# Designing a minibinder against HypA

The target is hydrogenase maturation factor HypA from the Terrabacteria group.

Target sequence: MHELSIAEAIVRIADAHAAGRRVMCVEVAIGHLRQVVPSALEFAFELVAVGTAVEGAELDVVTVPAEGRCRACATVTVLDGFPLHCAACGGLDLQLLRGEELRVESLELDETTMEGVGSGD

Starting binder sequence: RRLSREEYEDLFEELYERRDGMDPARFRRLFNQLKARAEEDGYVVEEEEEVEEEEDGIRPDLDLVFRPAQ

This is the structural model for those sequences.
């Protein structure tokens, strides 16, 4: 797994958005198919954040369920893990609808500068 | 929950893979923190090389030997 690399990406994004302010909390959405262990990611995040504006911040990991549309029968199926297959027909040709996310949802910054979170949408 | 032995091994391995692009002091700090957490979870973390290849020309890398806590 790549929890250190994922943690680095999260810290880089958060640090850049902090613009010199202290980061208190980072909320991330992680797709189920990324196969990330949240506690391992939280620990990796703590390690990588030292020396940045993110140091000491909490990481809140939200797992996004995986779903795919079967190209053979058009059923939308929940994807629990690999190998990916349609629950209705057993087909392997799926269009992934969700489950591969890796994004920062929100930041909580030090209240001395800016209220709220600089959401990217 | 607690990380499994495999999860700790994966984290340490990734840390070593990234050592070349990392300040030495940062590497040492990350290693020590990861080690401390693994020990909290009941693993014994040894910083020594594997003995069977040490003298045969493979430089000892910082490696981990996990074993169950007593």
């Amino acid at each position: 797994m790549h929890e250190l690399s994922i943690a680095e990406a999260i810290v880089r994004i958060a640090d850049a958005h902090a613009a010199g302010r202290r980061v208190m909390c980072v909320e991330v959405a992680i797709g189920h198919l990324r196969q990330v262990v949240p506690s391992a990611l939280e620990f990796a995040f703590e390690l990588v954040a030292v020396g940045t504006a993110v140091e000491g911040a909490e990481l809140d990991v939200v797992t996004v369920p995986a779903e795919g549309r079967c190209r053979a029968c058009a059923t939308v199926t929940v994807l629990d893990g690999f190998p990916l297959h349609c629950a209705a027909c057993g087909g392997l040709d799926l269009q992934l609808l969700r489950g591969e996310e890796l994004r920062v949802e929100s930041l909580e910054l030090d209240e001395t500068t800016m209220e709220g979170v600089g959401s990217g949408d | 929950r607690r990380l499994s032995r495999e999860e700790y091994e994966d984290l340490f391995e990734e840390l070593y893979e990234r050592r070349d692009g990392m300040d030495p002091a940062r590497f040492r700090r990350l290693f020590n923190q990861l080690k401390a957490r693994a020990e909290e979870d009941g693993y014994v973390v040894e910083e020594e090389e594997e003995v069977e290849e040490e003298e045969d020309g493979i430089r000892p890398d910082l490696d981990l030997v996990f074993r169950p806590a007593q």

All structures and binding outcomes here are computed predictions, not measurements.

## Design 1

Q: Does predicted binding rise with arginine in place of the binder's Asp10, methionine in place of Gln33 and isoleucine in place of Leu34?

A: Yes, it rises sharply, and this becomes the running best. On helix 1, Asp10 only grazes target Met1. Arg10 lies against target Met1 and Val37, forms a salt bridge with Glu3 and hydrogen-bonds to the Gln35 backbone. On helix 2, Met33 keeps the contact with target Leu47, while Ile34 touches Leu47 as well as Phe43. Complementary charge and nonpolar packing may both contribute.

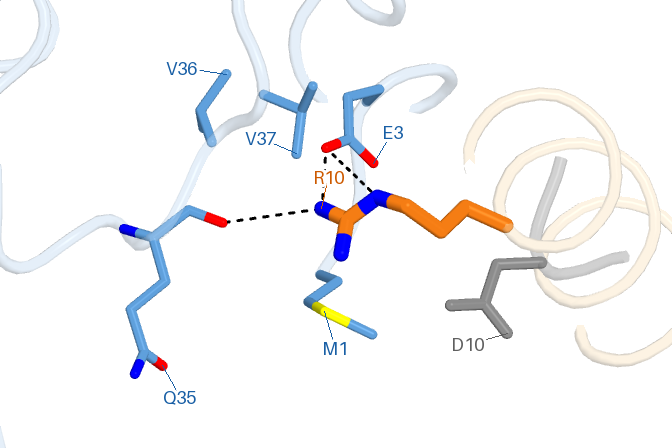
Arginine (orange) in place of Asp10 (gray), with target Met1, Glu3, Gln35 and Val37 in blue. Here and below, any dashes link polar atoms that lie close in one sampled model; the text goes by what most predictions agree on, which may be fewer bonds.

## Design 2

Q: Do aspartate in place of Glu7 and isoleucine in place of Val65 help or harm predicted binding?

A: They help, and both are carried forward. On helix 1, Glu7 touches target Val37 and hydrogen-bonds to Ser39; the shorter Asp7 rests against Ala40 instead. The binder shifts, bringing its Leu3 onto target Ala40, while Arg10 lets go of target Gln35 and Val37. Position 65, on strand 2, makes no lasting contact. These exchanges do not clearly explain the gain.

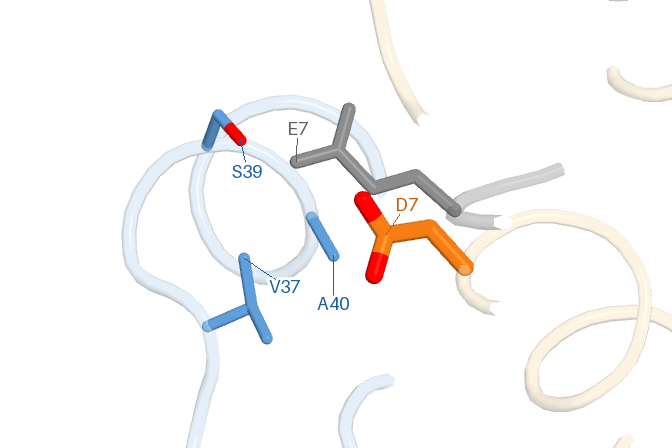
Aspartate in place of Glu7, with target Val37, Ser39 and Ala40.

## Design 3

Q: Do leucine in place of Ile34, leucine in place of Pro60 and valine in place of Ile65 favour or disfavour binding?

A: They strongly disfavour predicted binding. Leu34 keeps target Phe43 but loses Leu47, suggesting that isoleucine's branching fits this patch better. The binder also moves, and its Met33 gains target Val50. Positions 60 and 65 hold no contact with HypA, but could matter indirectly.

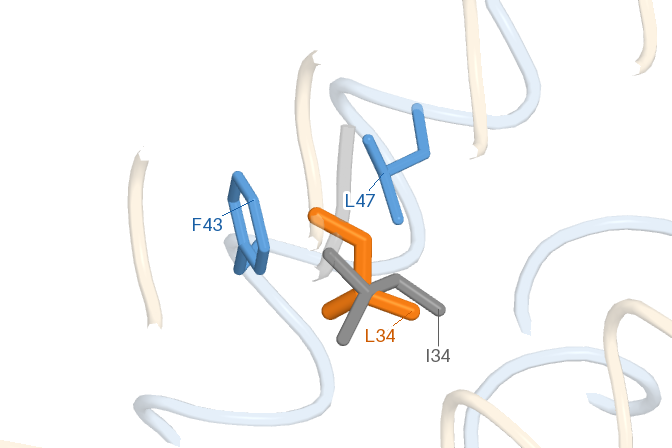
Leucine in place of Ile34, with target Phe43 and Leu47.

## Design 4

Q: Do aspartate in place of Glu14 and lysine in place of Arg26 make the binder bind better?

A: No, it is predicted to bind worse. Glu14, on helix 1, hydrogen-bonds to the backbone of target Glu3, Leu4 and Ser5, and to the Ser5 side chain. Asp14 gains a bond to target His2 but loses those to Ser5. On helix 2, Arg26 forms a salt bridge with target Glu8, which Lys26 hardly reaches. Both changes preserve charge, so reach and geometry probably matter.

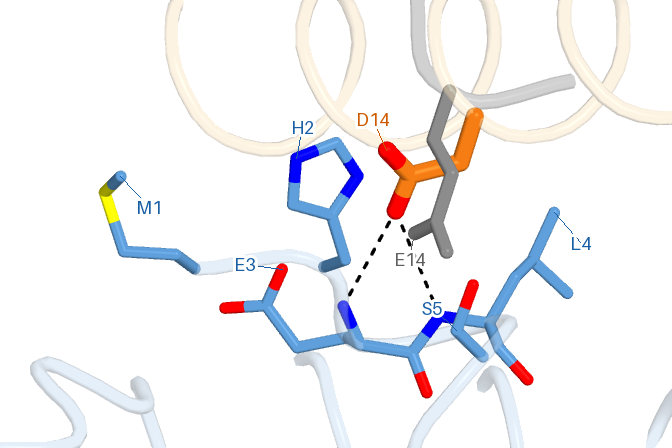
Aspartate in place of Glu14, with target Met1 through Ser5.

## Design 5

Q: Better, worse or tie: glutamine in place of Arg18, with phenylalanine in place of both Leu62 and Leu64?

A: A predicted tie, so Design 2 remains the running best. Position 18, on helix 1, trades a salt bridge with target Glu8 for a hydrogen bond to Ser5, and a shift brings binder Arg29 onto target Val50. These gains may offset the loss. Loop positions 62 and 64 have no stable contact before or after.

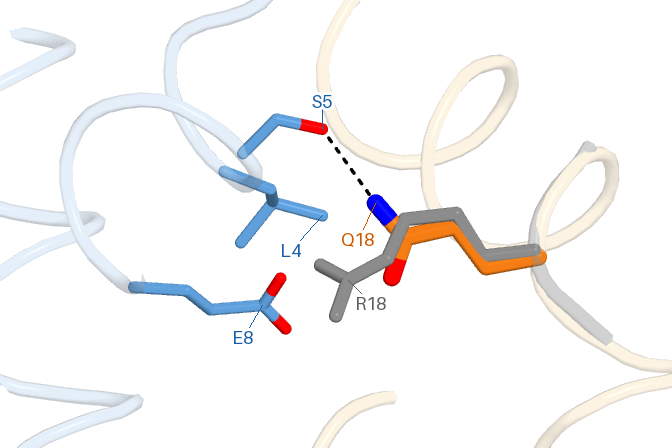
Glutamine in place of Arg18, with target Leu4, Ser5 and Glu8.

## Design 6

Q: Does the binder gain or lose affinity with tryptophan in place of Pro60 and tyrosine in place of Leu62?

A: It loses predicted affinity. Neither loop position engages the target steadily with either side chain, so the contacts leave this loss unexplained.

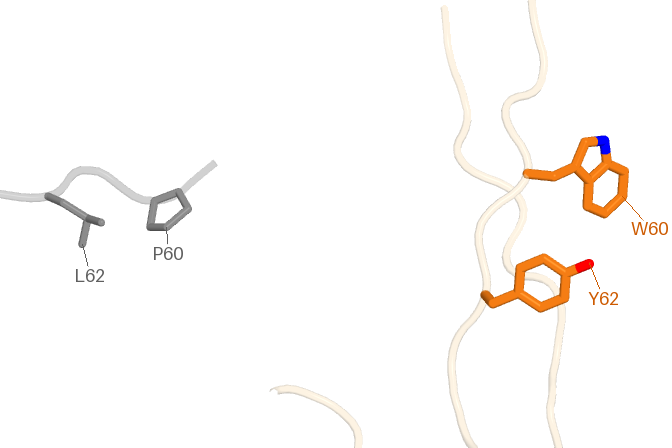
Tryptophan in place of Pro60 and tyrosine in place of Leu62, with the old binder laid onto the new pose and no target residue close enough to draw.

## Design 7

Q: Does predicted binding rise with tyrosine in place of Arg1, asparagine in place of Arg18 and isoleucine in place of Met33?

A: No, it falls steeply. Tyr1, at the binder's tip, gains target Ser39, and Ile33 touches target Phe43 as well as Leu47. However, Asn18 gives up the bridge to target Glu8 and only brushes Ser5. Design 5 loses that bridge too and ties, so asparagine may be too short to compensate, or the other changes may be responsible.

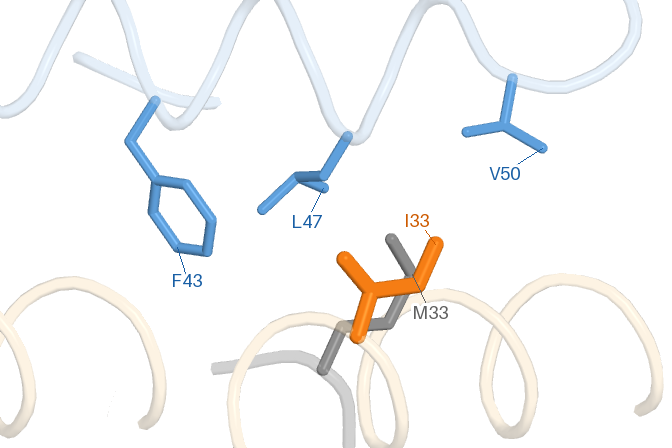
Isoleucine in place of Met33, with target Phe43, Leu47 and Val50.

## Design 8

Q: Do leucine in place of Pro60, alanine in place of Leu62 and threonine in place of Ile65 help or harm?

A: They harm predicted binding. None of these positions has a lasting target contact, old or new, yet the binder sits differently. Losing a rigid proline and some nonpolar bulk might disturb its own fold.

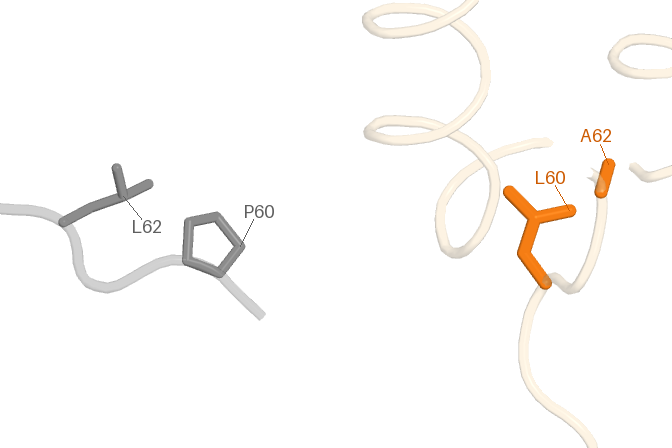
Leucine in place of Pro60 and alanine in place of Leu62, with the old binder laid onto the new pose and no target residue in range.

## Design 9

Q: Do leucine in place of Pro60, arginine in place of Asp63 and threonine in place of Ile65 favour or disfavour binding?

A: They strongly disfavour modelled binding. Again the binder moves, although these loop and strand positions stay off the interface. Reversing the charge at position 63 could add an indirect cost, but the contacts offer no explanation.

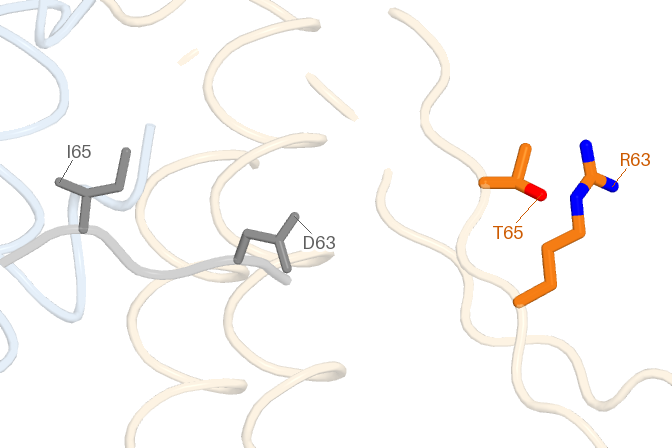
Arginine in place of Asp63 and threonine in place of Ile65, with the old binder laid onto the new pose and no target residue nearby.

## Design 10

Q: Does binding improve with histidine in place of Arg10, tyrosine in place of Asp63 and isoleucine in place of Leu64?

A: No, predicted binding is much worse. His10 still touches target Met1 and hydrogen-bonds to its backbone, but the salt bridge to Glu3 becomes a hydrogen bond. Histidine is mostly neutral, so it may suit this acidic partner less well. Binder Asp7 also loses target Ala40. The loop changes make no regular contact, and their share is unknown.

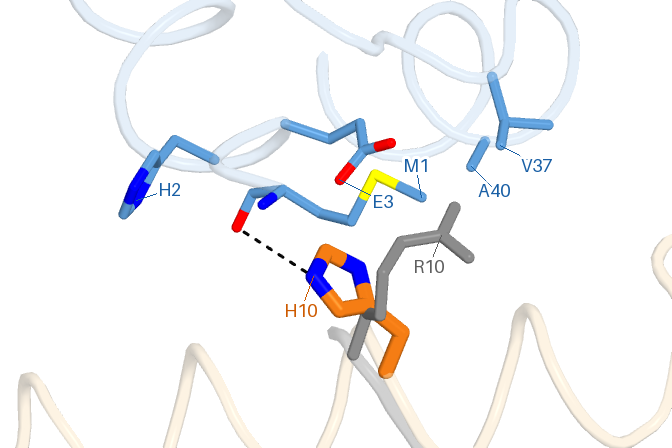
Histidine in place of Arg10, with target Met1, Glu3, Val37 and Ala40.

## Design 11

Q: Better, worse or tie: tyrosine in place of both Glu14 and Asp63, with histidine in place of Leu64?

A: Far worse, as modelled. Tyr14 touches target Leu4 and Ser5 and hydrogen-bonds to Glu8, but loses glutamate's backbone bonds. Those lie at the start of a target helix, where exposed NH groups welcome a carboxylate, so losing this cap is a plausible cost. The binder's Arg26 and Arg37 also lose salt bridges to target Glu8 and Glu46, respectively. Positions 63 and 64 remain off the interface.

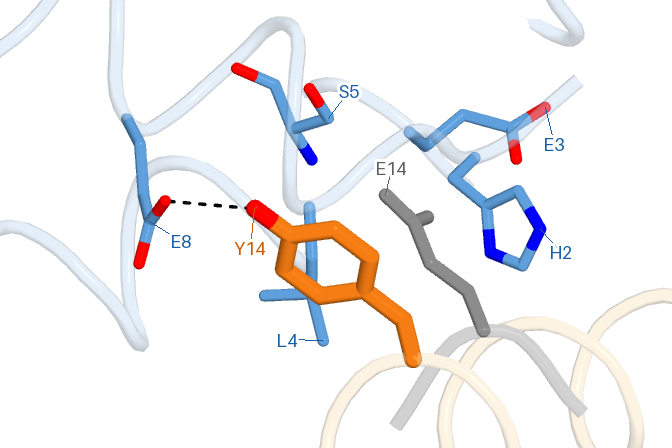
Tyrosine in place of Glu14, with target His2 through Ser5 and Glu8.

## Design 12

Q: Does the binder gain or lose affinity with phenylalanine in place of Leu3, glutamate in place of Asp63 and methionine in place of Arg67?

A: It loses a great deal of predicted affinity. Leu3, in the opening loop, nestles against target Ser39, Ala40 and Phe43. Phe3 misses Ala40, perhaps because its ring fits less well. The loss comes even though binder Asp7 gains a bond to target Ser39 and Arg10 regains target Gln35 and Val37. Positions 63 and 67 lack stable contacts but cannot be ruled out.

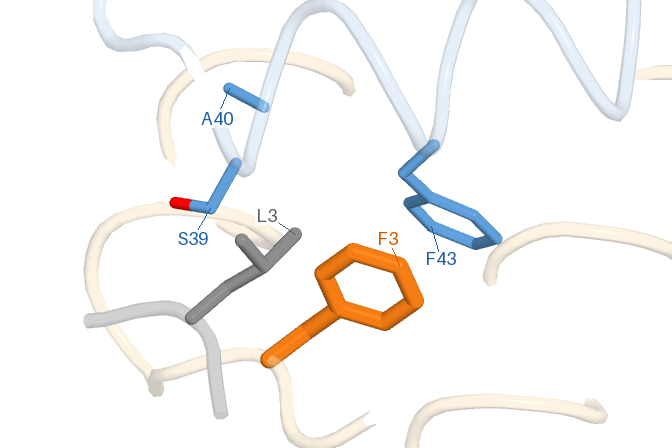
Phenylalanine in place of Leu3, with target Ser39, Ala40 and Phe43.

## Design 13

Q: Does predicted binding rise with methionine in place of both Arg18 and Leu30, and threonine in place of Asp23?

A: Yes, it rises, and all three changes enter the running best. Met18 exchanges the salt bridge for packing against target Leu4 and Glu8, which may suit a long, flexible nonpolar chain. Leu30 rests on target Leu47, whereas Met30 only skims Leu4, Leu47 and Val48. Loop position 23 stays off the interface, and a shift brings binder Arg29 against target Val50. No single change can take the credit.

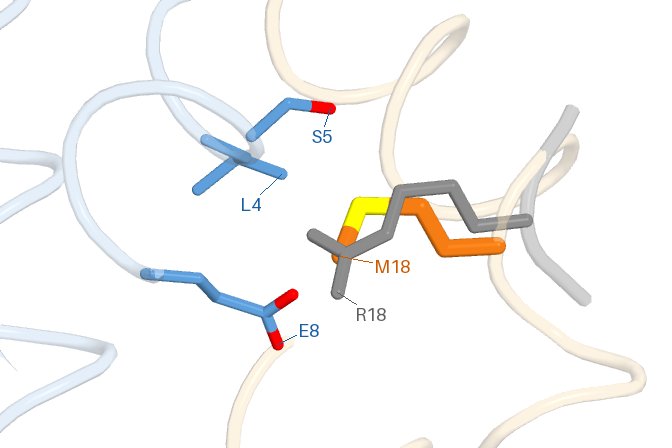
Methionine in place of Arg18, with target Leu4, Ser5 and Glu8.

## Design 14

Q: Do valine in place of Leu3, lysine in place of Glu14 and aspartate in place of Glu17 help or harm?

A: They harm predicted binding severely. The binder cannot be placed reliably, so its new contacts are unknown. Lysine probably cannot cap the target helix as Glu14 does, and valine may fall short of Leu3's patch. Glu17, on helix 1, has only a glancing contact with target His2 to lose.

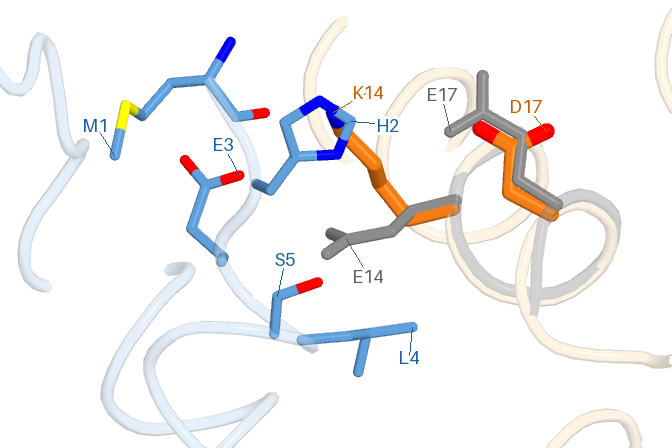
Lysine in place of Glu14 and aspartate in place of Glu17, laid onto the earlier design's pose beside target Met1 through Ser5.

## Design 15

Q: Do isoleucine in place of Glu14, valine in place of Met30 and leucine in place of Arg37 favour or disfavour binding?

A: They strongly disfavour computed binding, and no trustworthy arrangement emerges. Isoleucine's side chain cannot make Glu14's hydrogen bonds. The shorter helix 2 residues might also sacrifice Arg37's contact with target Phe43 and Met30's light contacts.

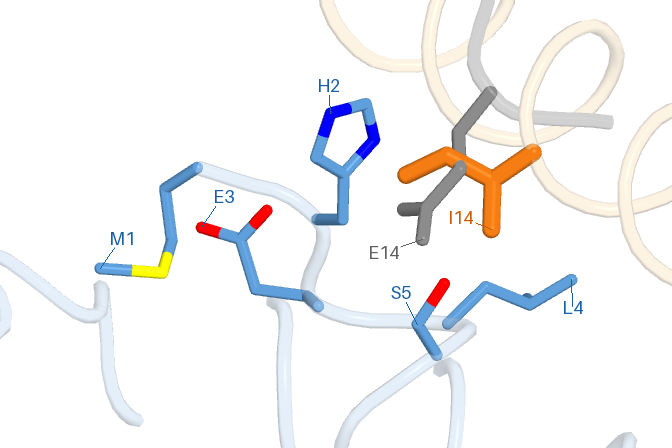
Isoleucine in place of Glu14, with target Met1 through Ser5.

## Design 16

Q: Does binding improve with histidine in place of Glu14, valine in place of Arg29 and lysine in place of Arg37?

A: No, predicted binding is far worse. His14 stays against target His2 and Leu4 and hydrogen-bonds to His2, but the backbone bonds disappear. On helix 2, Val29 loses target Val50, while Lys37 keeps target Phe43. The missing cap is again a likely contributor.

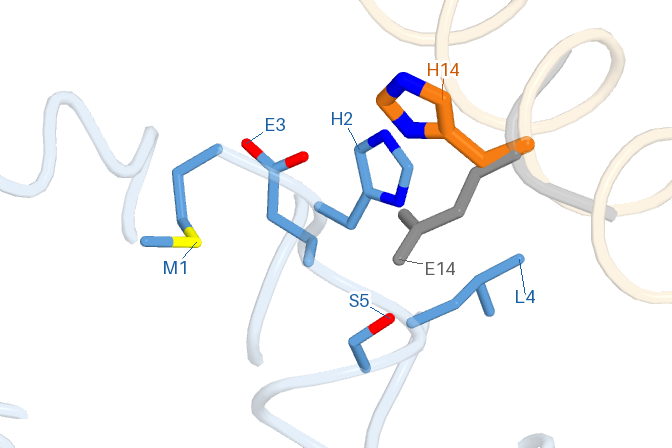
Histidine in place of Glu14, with target Met1 through Ser5.

## What HypA wants from a binder

Design 13 is the overall best, predicted to bind far better than the start. It combines the changes of Designs 1, 2 and 13.

Final binder sequence: RRLSREDYERLFEELYEMRDGMTPARFRRMFNMIKARAEEDGYVVEEEEEVEEEEDGIRPDLDLIFRPAQ

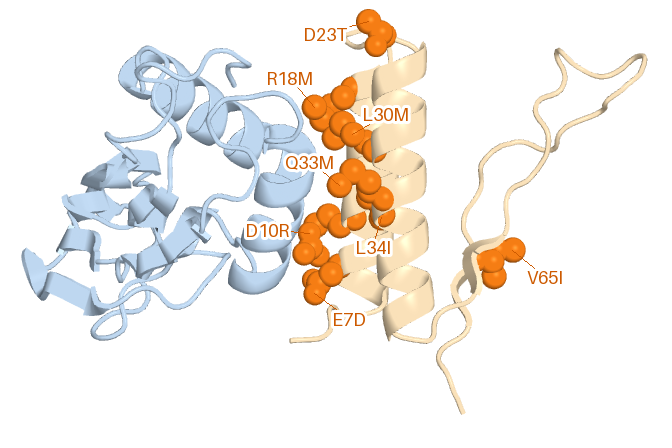
The final complex, with the target pale blue, the binder pale orange and side chains that differ from the start as orange spheres.

On binder helix 1, the predictions favour Glu14 capping the backbone of target Glu3 to Ser5, Arg10 pairing with target Glu3, and nonpolar Leu11 and Met18 against target Leu4. Binder Leu3 and Asp7 cover the area around target Ala40.

On helix 2, they favour nonpolar Met33 and Ile34 over the target's Phe43, Leu47 and Val50 patch. The binder's long Arg29 and Arg37 flank that patch, while Arg26 pairs with target Glu8.

The predictions most consistently disfavour designs that replace Glu14. They also caution against an aromatic ring at binder position 3, histidine at 10, and changes to the loop spanning 60 to 64, which never accompany a gain. Every design combines changes, so these individual preferences remain inferences.